# Mutating a nanobody against a Spirochaetales oxidoreductase

The target is an oxidoreductase molybdopterin-binding domain-containing protein from Spirochaetales, or possibly one domain of it. Its site combines loops, strands and a little helix, and is rich in aromatic residues.

Target sequence: MWILLGLLLILSPVLAEEQQFEYLQEFEGLHITGKPFDFDMKTYRLTVTGKVDNPLSLTFDEVKALPSVKKNLTLNCPGFFTDIGTWTGVPVKVLLEKAKIRPDAKIVIFSVPDDSYRTRFPIPEATKEDMLIAYEFNGKQFHRVHGFPLRLVAGGHEGSDWVKWLQKIVVE

Starting nanobody: QLQLVESGGGLVQAGGSMRLSCAASGSITDYIMGWHRQAPGKQRELVAAIKDGGTYYDDSVKGRFTISRDNTKNTVYLQMNSLKVEDTAVYYCARIDLQPPKADYWGQGTQVTVSS

Predicted starting complex, target first:
């Protein structure tokens, strides 16, 4: 008589939900993608280097102290998802002007710490108004799974171009 | 270069079932494979994905669709049950990456039409 009650509990349909990917789930208004980097925020620096006359090495607080904007922009990953919300960040143009890019500069490269992921843009594209180094989504600092401390917001470009866990900007 | 070829599409009545197949020209072991669909006038969307140890389903198909694969045949399947008119689309097989989300290879697609 005791065995029949135990079998009913074992056959719960919950197992199908537990096999789903943790990635592609929505959390705090964004879909989870990629694997986070762990940063020591005491030593974290956003760098701007290469064909610049004034190389930058900015703390997270120094980045947040720069002129910022809020923009409602769509994160579109074609064939997967679309996330819509308001991003707060520093225009890439502001950073490149502060770094004093040289007249012969052609491209900007945005990279994670170990260069395992990176994207590149022509300078005219990288300086458009919807190109941001973001630190907030919908008025809140975003979670480490969404790119804390900083991510590229590349408005009008595919989500694969919006480098999360950003540390390096190289002008070439 | 990987090639992906879908088959098994066609016309089916609502409430019916259909099985799609995707034959790969090379190994799909250790890769993430997906089924996507594009309805008329809509963007292409991920319907289901499979990797070693896990599956993903869009909420619109959970409990009705099942993705599976046979690595010895380099083939991915989509079993579609309880079909609805809203499931009408071109279905694409893809090899995908999630870091970041993108498709490395697309199939040419197979039409699925669900009639009422």
């Amino acid at each position: 008589m005791w065995i029949l009650l135990g079998l009913l509990l074992i056959l719960s349909p919950v197992l199908a939900e537990e096999q789903q990917f943790e990635y592609l789930q929505e959390f705090e208004g964004l879909h989870i993608t990629g694997k986070p980097f762990d940063f020591d925020m005491k030593t974290y620096r956003l760098t701007v280097t290469g064909k610049v006359d004034n190389p930058l090495s900015l703390t997270f607080d120094e980045v947040k102290a720069l002129p910022s904007v809020k923009k409602n922009l769509t994160l579109n990953c074609p064939g997967f998802f679309t996330d819509i919300g308001t991003w707060t960040g520093v225009p890439v143009k502001v950073l490149l002007e502060k770094a004093k890019i040289r007249p012969d500069a052609k491209i900007v490269i945005f990279s994670v710490p170990d260069d395992s992921y990176r994207t590149r843009f022509p300078i005219p594209e990288a300086t458009k108004e919807d190109m941001l180094i973001a630190y907030e989504f919908n008025g809140k600092q975003f979670h480490r799974v969404h790119g804390f401390p900083l991510r590229l917001v590349a408005g009008g470009h595919e989500g694969s171009d919006w480098v999360k866990w950003l540390q390096k900007i190289v002008v070439e | 270069q990987l090639q992906l070829v879908e088959s098994g599409g066609g016309l089916v009545q609502a409430g019916g079932s259909m099985r799609l197949s995707c034959a790969a020209s090379g190994s799909i072991t250790d890769y993430i494979m997906g089924w996507h669909r594009q309805a008329p006038g809509k963007q292409r969307e991920l319907v289901a994905a499979i990797k070693d140890g896990g599956t993903y389903y869009d909420d619109s198909v959970k409990g009705r669709f099942t993705i599976s694969r046979d690595n010895t045949k380099n083939t991915v399947y989509l079993q579609m049950n309880s079909l609805k008119v809203e499931d009408t689309a071109v279905y694409y097989c893809a090899r995908i990456d999630l870091q970041p989300p993108k498709a490395d290879y697309w199939g040419q697609g197979t039409q699925v039409t669900v009639s009422s």

Numbering runs sequentially along each chain rather than by an antibody scheme. All structures and binding effects here come from a computational model, with no laboratory measurement behind them.

Initially, the nanobody's framework meets target G79 and F80, its CDR2 loop lies against target F21 and L24, and its CDR3 loop spans target G34, F80 and Y117. Mutations always refer to the binder.

## P100->M

What happens when flexible methionine replaces a rigid CDR3 proline?

Prediction: The variant is more likely to bind, by the model. Like proline, M100 touches target Y117 and S160, while binder L98 gains contact with target Y23. A freer backbone may let the loop settle better. The mutation is kept.

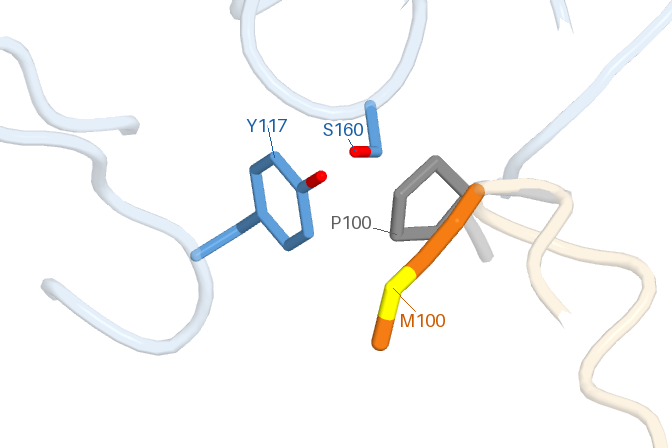
P100->M beside target Y117 and S160, with the old side chain gray, the new one orange and target residues blue. Only one of the repeated predictions is pictured each time, with dashes for its possible hydrogen bonds; a bond that most other predictions lack is treated as absent in the text.

## I96->Y

How does tyrosine compare with isoleucine early in CDR3?

Prediction: Modelled affinity falls sharply. I96 rests against target F80, but with tyrosine the model cannot place the binder reliably. The ring may be too large for this spot. I96 stays.

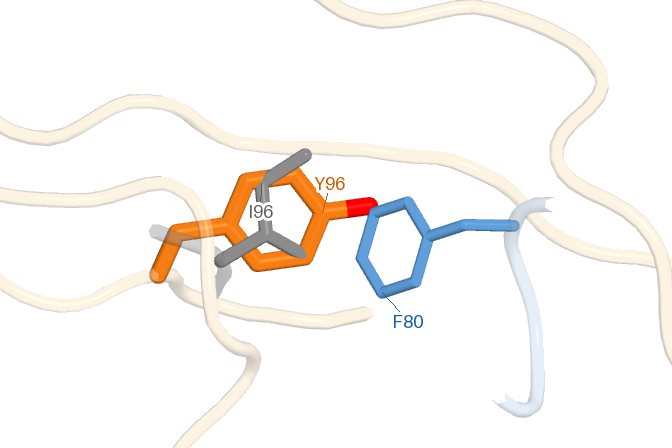
I96->Y near target F80, with the variant overlaid on the earlier pose.

## I96->R

What about positively charged arginine at the same position?

Prediction: It is expected to hurt greatly. No dependable binding arrangement emerges, plausibly because a long, charged side chain is a poor substitute for isoleucine against the nonpolar ring of target F80. The mutation is dropped.

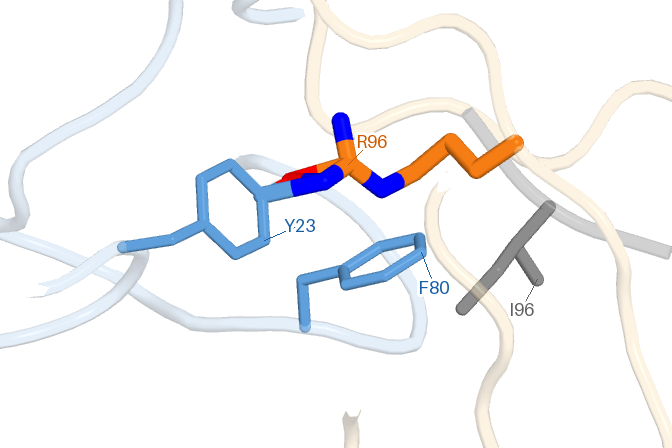
I96->R with target Y23 and F80.

## Y56->R

How does arginine fare in place of a CDR2 tyrosine?

Prediction: Binding is less likely, by the model. Both residues touch target F21, and binder K102 even gains contact with target S160. The contacts give no clear cause, though tyrosine may match this hydrophobic patch better. Y56 remains.

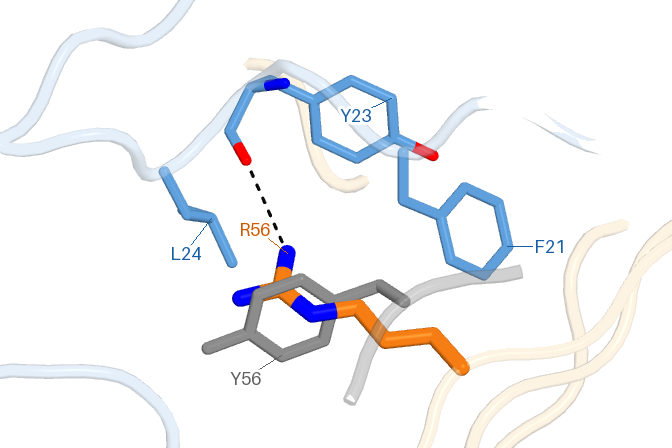
Y56->R with target F21, Y23 and L24.

## L98->F

What follows if a CDR3 leucine becomes aromatic?

Prediction: Computed affinity is about unchanged. The binder shifts, and position 98 trades target F21, Y23 and L24 for G34 and K35, including a backbone hydrogen bond with G34. Binder I32 and K51 now reach target Y23, and binder K102 meets target S160. Gains and losses seem to cancel, and L98 stays.

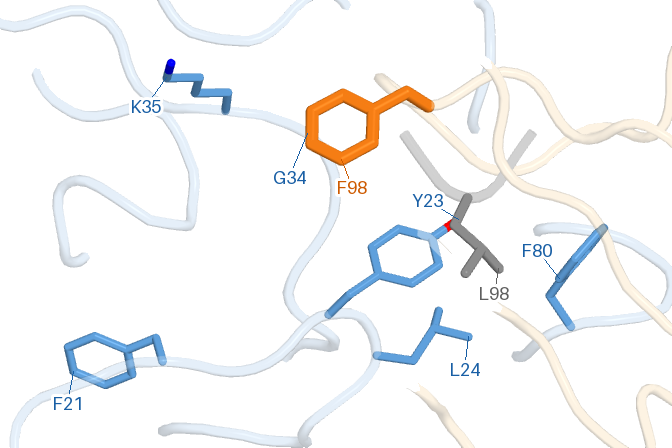
L98->F with target F21, Y23, L24, G34, K35 and F80.

## L98->T

And if that leucine becomes small, polar threonine?

Prediction: This is expected to make little difference. The binder shifts again, exchanging leucine's packing for the backbone bond with target G34. Binder I32 and K51 pick up target Y23, and binder Q99 reaches target Y117, which may compensate. The best design so far still carries only P100->M.

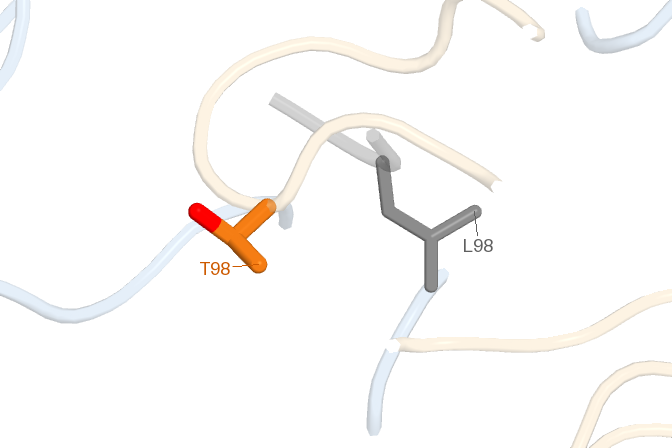
L98->T, with the old binder overlaid on the new pose.

## I32->V/L98->Y/Q99->Y

What comes of a smaller CDR1 side chain combined with two CDR3 tyrosines?

Prediction: Modelled affinity rises. In a shifted pose, V32 meets target Y23, whereas I32 had no stable partner. Y98 keeps leucine's contact with target Y23 but exchanges F21 and L24 for G34 and K35, bonding to the G34 backbone.

Where Q99 engaged target G34, Y99 lies against target V112, Y117, K164 and W165. Its backbone hydrogen-bonds to target T33 and K164, and its hydroxyl to the K164 backbone, so tyrosine supplies both a broad surface and a polar tip. Binder M100 leaves target Y117 for L75, G159 and K164, while binder H36 loses its packing against target G79. All three mutations carry forward, and none can be credited alone.

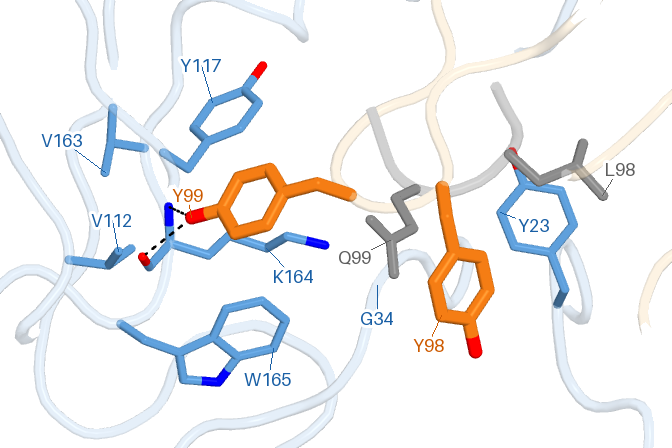
L98->Y/Q99->Y with target Y23, G34, V112, Y117, K164 and W165.

## Y56->D

How does a short, acidic residue do in CDR2?

Prediction: The variant is far less likely to bind, by the model. Y56 now leans on target L24, and with aspartate the binder's placement becomes uncertain. Together with the arginine result, this suggests that the patch prefers an uncharged ring to either charge. Y56 is retained.

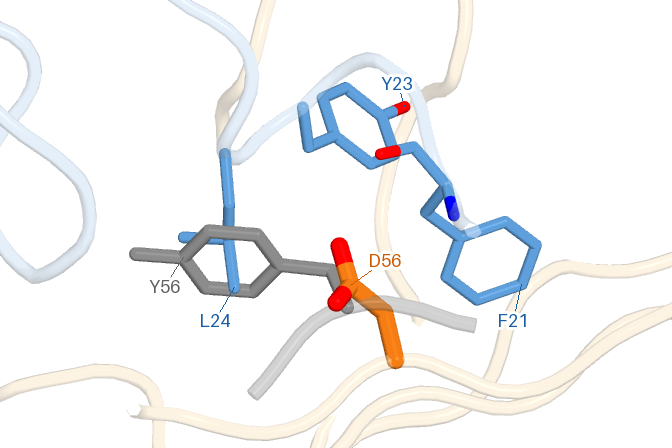
Y56->D with target F21, Y23 and L24.

## I96->Q

What does neutral, polar glutamine do at this CDR3 position?

Prediction: Computed affinity falls steeply, so I96 stays. The model again finds no convincing complex. Since tyrosine, arginine and glutamine all do badly, target F80 appears to need a compact, nonpolar partner here.

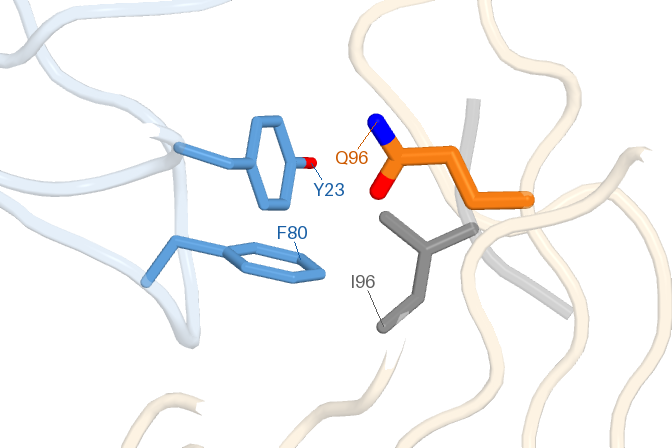
I96->Q near target Y23 and F80, with the variant overlaid on the earlier pose.

## G54->E/Y98->E/Y99->Q

What if CDR2 and CDR3 each gain a glutamate while position 99 returns to glutamine?

Prediction: Modelled affinity holds roughly level. Unlike glycine, E54 touches target E22, bringing like charges together. E98 keeps target Y23 and the G34 backbone bond but loses packing against G34 and K35. Of tyrosine's target partners, Q99 keeps only Y117.

Binder H36 and K51 gain contacts with target G79 and Y23, respectively, though these hardly explain why the losses cost so little. The best design so far is unchanged.

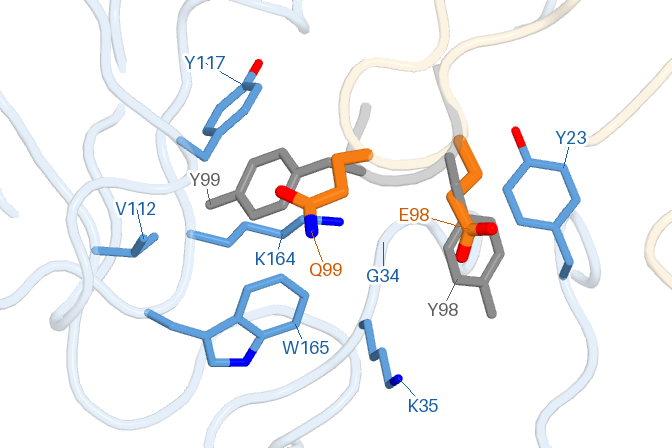
Y98->E/Y99->Q with target Y23, G34, K35, V112, Y117, K164 and W165.

## Y99->W

How does the larger tryptophan compare with this CDR3 tyrosine?

Prediction: The swap is expected to hurt badly. W99 retains target T33, V112, Y117 and W165 and adds F37 and a G34 backbone bond, but loses all contact with K164. The previous variant also lacks those K164 contacts, so tryptophan's bulk may be part of the problem. Y99 stays.

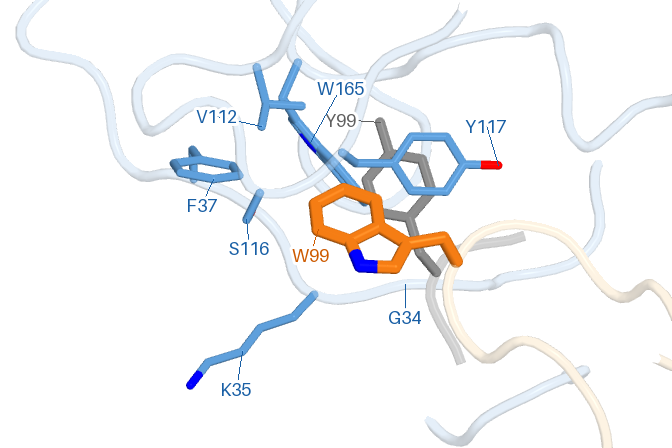
Y99->W with target G34, F37, V112, Y117 and W165.

## D97->R

What does reversing a negative charge in CDR3 do?

Prediction: The model expects it to help. D97 only grazes target Y23 and Y117, whereas R97 hydrogen-bonds to Y117. Arginine's longer reach and hydrogen-bond donors probably make this possible. R97 joins the best design so far.

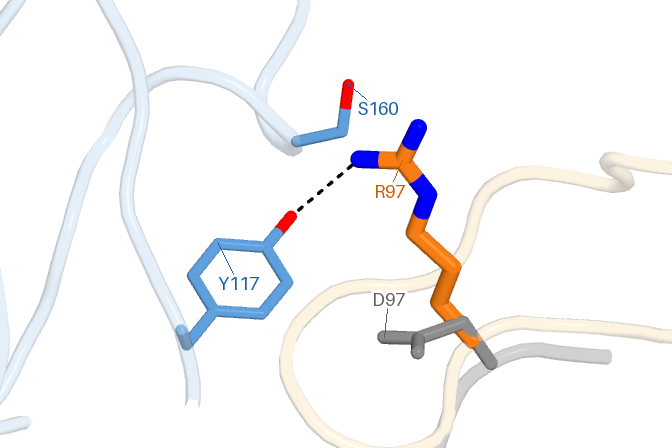
D97->R with target Y117 and S160.

## Y98->S

What if the neighboring tyrosine becomes serine?

Prediction: Computed affinity falls. S98 preserves the backbone bond with target G34, and binder Y99 adds another, but the ring's packing against target Y23, G34 and K35 disappears. Threonine and glutamate are tolerated in other sequence backgrounds, so the ring's value seems to depend on its neighbors. Y98 is retained.

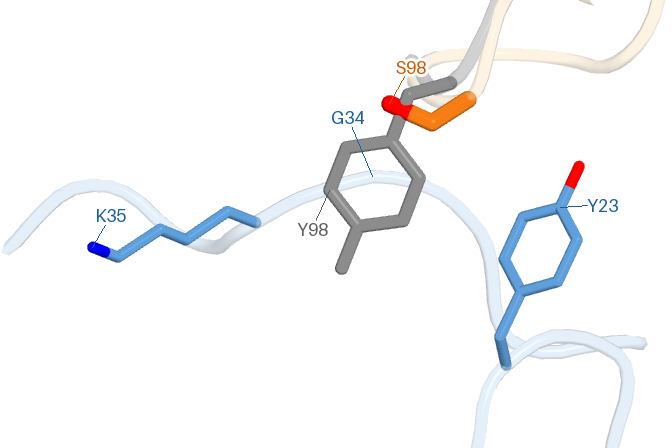
Y98->S with target Y23, G34 and K35.

## A49->Y/Y99->M/K102->M

How does a CDR2 tyrosine fare alongside two new CDR3 methionines?

Prediction: Binding becomes much less likely, by the model. Beforehand, A49 just brushes target Y23, Y99 sits among target V112, Y117, K164 and W165, and K102 forms a salt bridge with target E158. The variant has no trustworthy placement, so crowding and lost polar bonds are only possible causes. None of these mutations is kept.

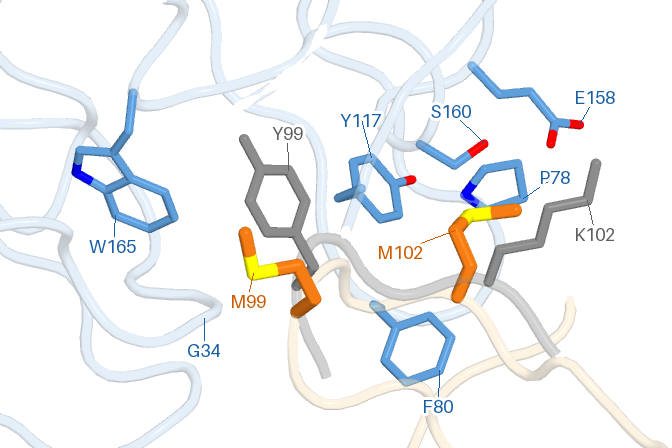
Y99->M/K102->M with target G34, F80, Y117, E158, S160 and W165.

## K102->M

What does this CDR3 mutation do by itself?

Prediction: Modelled affinity falls, and K102 stays. Methionine still touches target S160 but cannot form lysine's salt bridge with target E158, and binder R97 loses its bond to target Y117. The charge therefore appears useful, although its loss alone does not reproduce the triple mutant's larger drop.

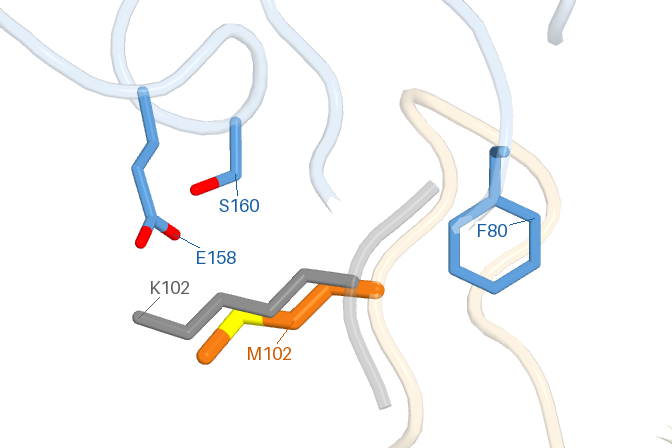
K102->M with target F80, E158 and S160.

## The resulting design and what the target wants

The best design overall carries I32->V/D97->R/L98->Y/Q99->Y/P100->M. Its predicted affinity is far above that of the start, and its interface is modelled with confidence.

Final sequence: QLQLVESGGGLVQAGGSMRLSCAASGSITDYVMGWHRQAPGKQRELVAAIKDGGTYYDDSVKGRFTISRDNTKNTVYLQMNSLKVEDTAVYYCARIRYYMPKADYWGQGTQVTVSS

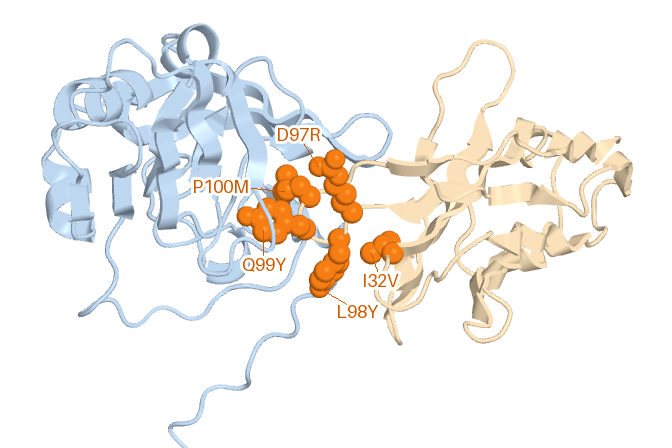
The final complex, with the target pale blue, the binder pale orange and side chains that differ from the start as orange spheres.

The predictions favor a compact, nonpolar residue at binder position 96 against target F80, which binder H36, L46 and P101 also contact. They likewise favor an uncharged aromatic at binder position 56, beside target L24.

CDR3 carries most of the interface. The model prefers arginine at 97 to bond with target Y117, methionine over proline at 100, and lysine at 102 opposite target E158. In this setting it also favors tyrosines at 98 and 99, the first along target Y23, G34 and K35, the second among target V112, Y117, K164 and W165. Binder V32 touches target Y23, but its separate contribution is unknown.

The predictions advise against polar or bulky residues at binder position 96, charge at 56, tryptophan at 99, serine at 98 in the final loop, and removing the positive charge at 102.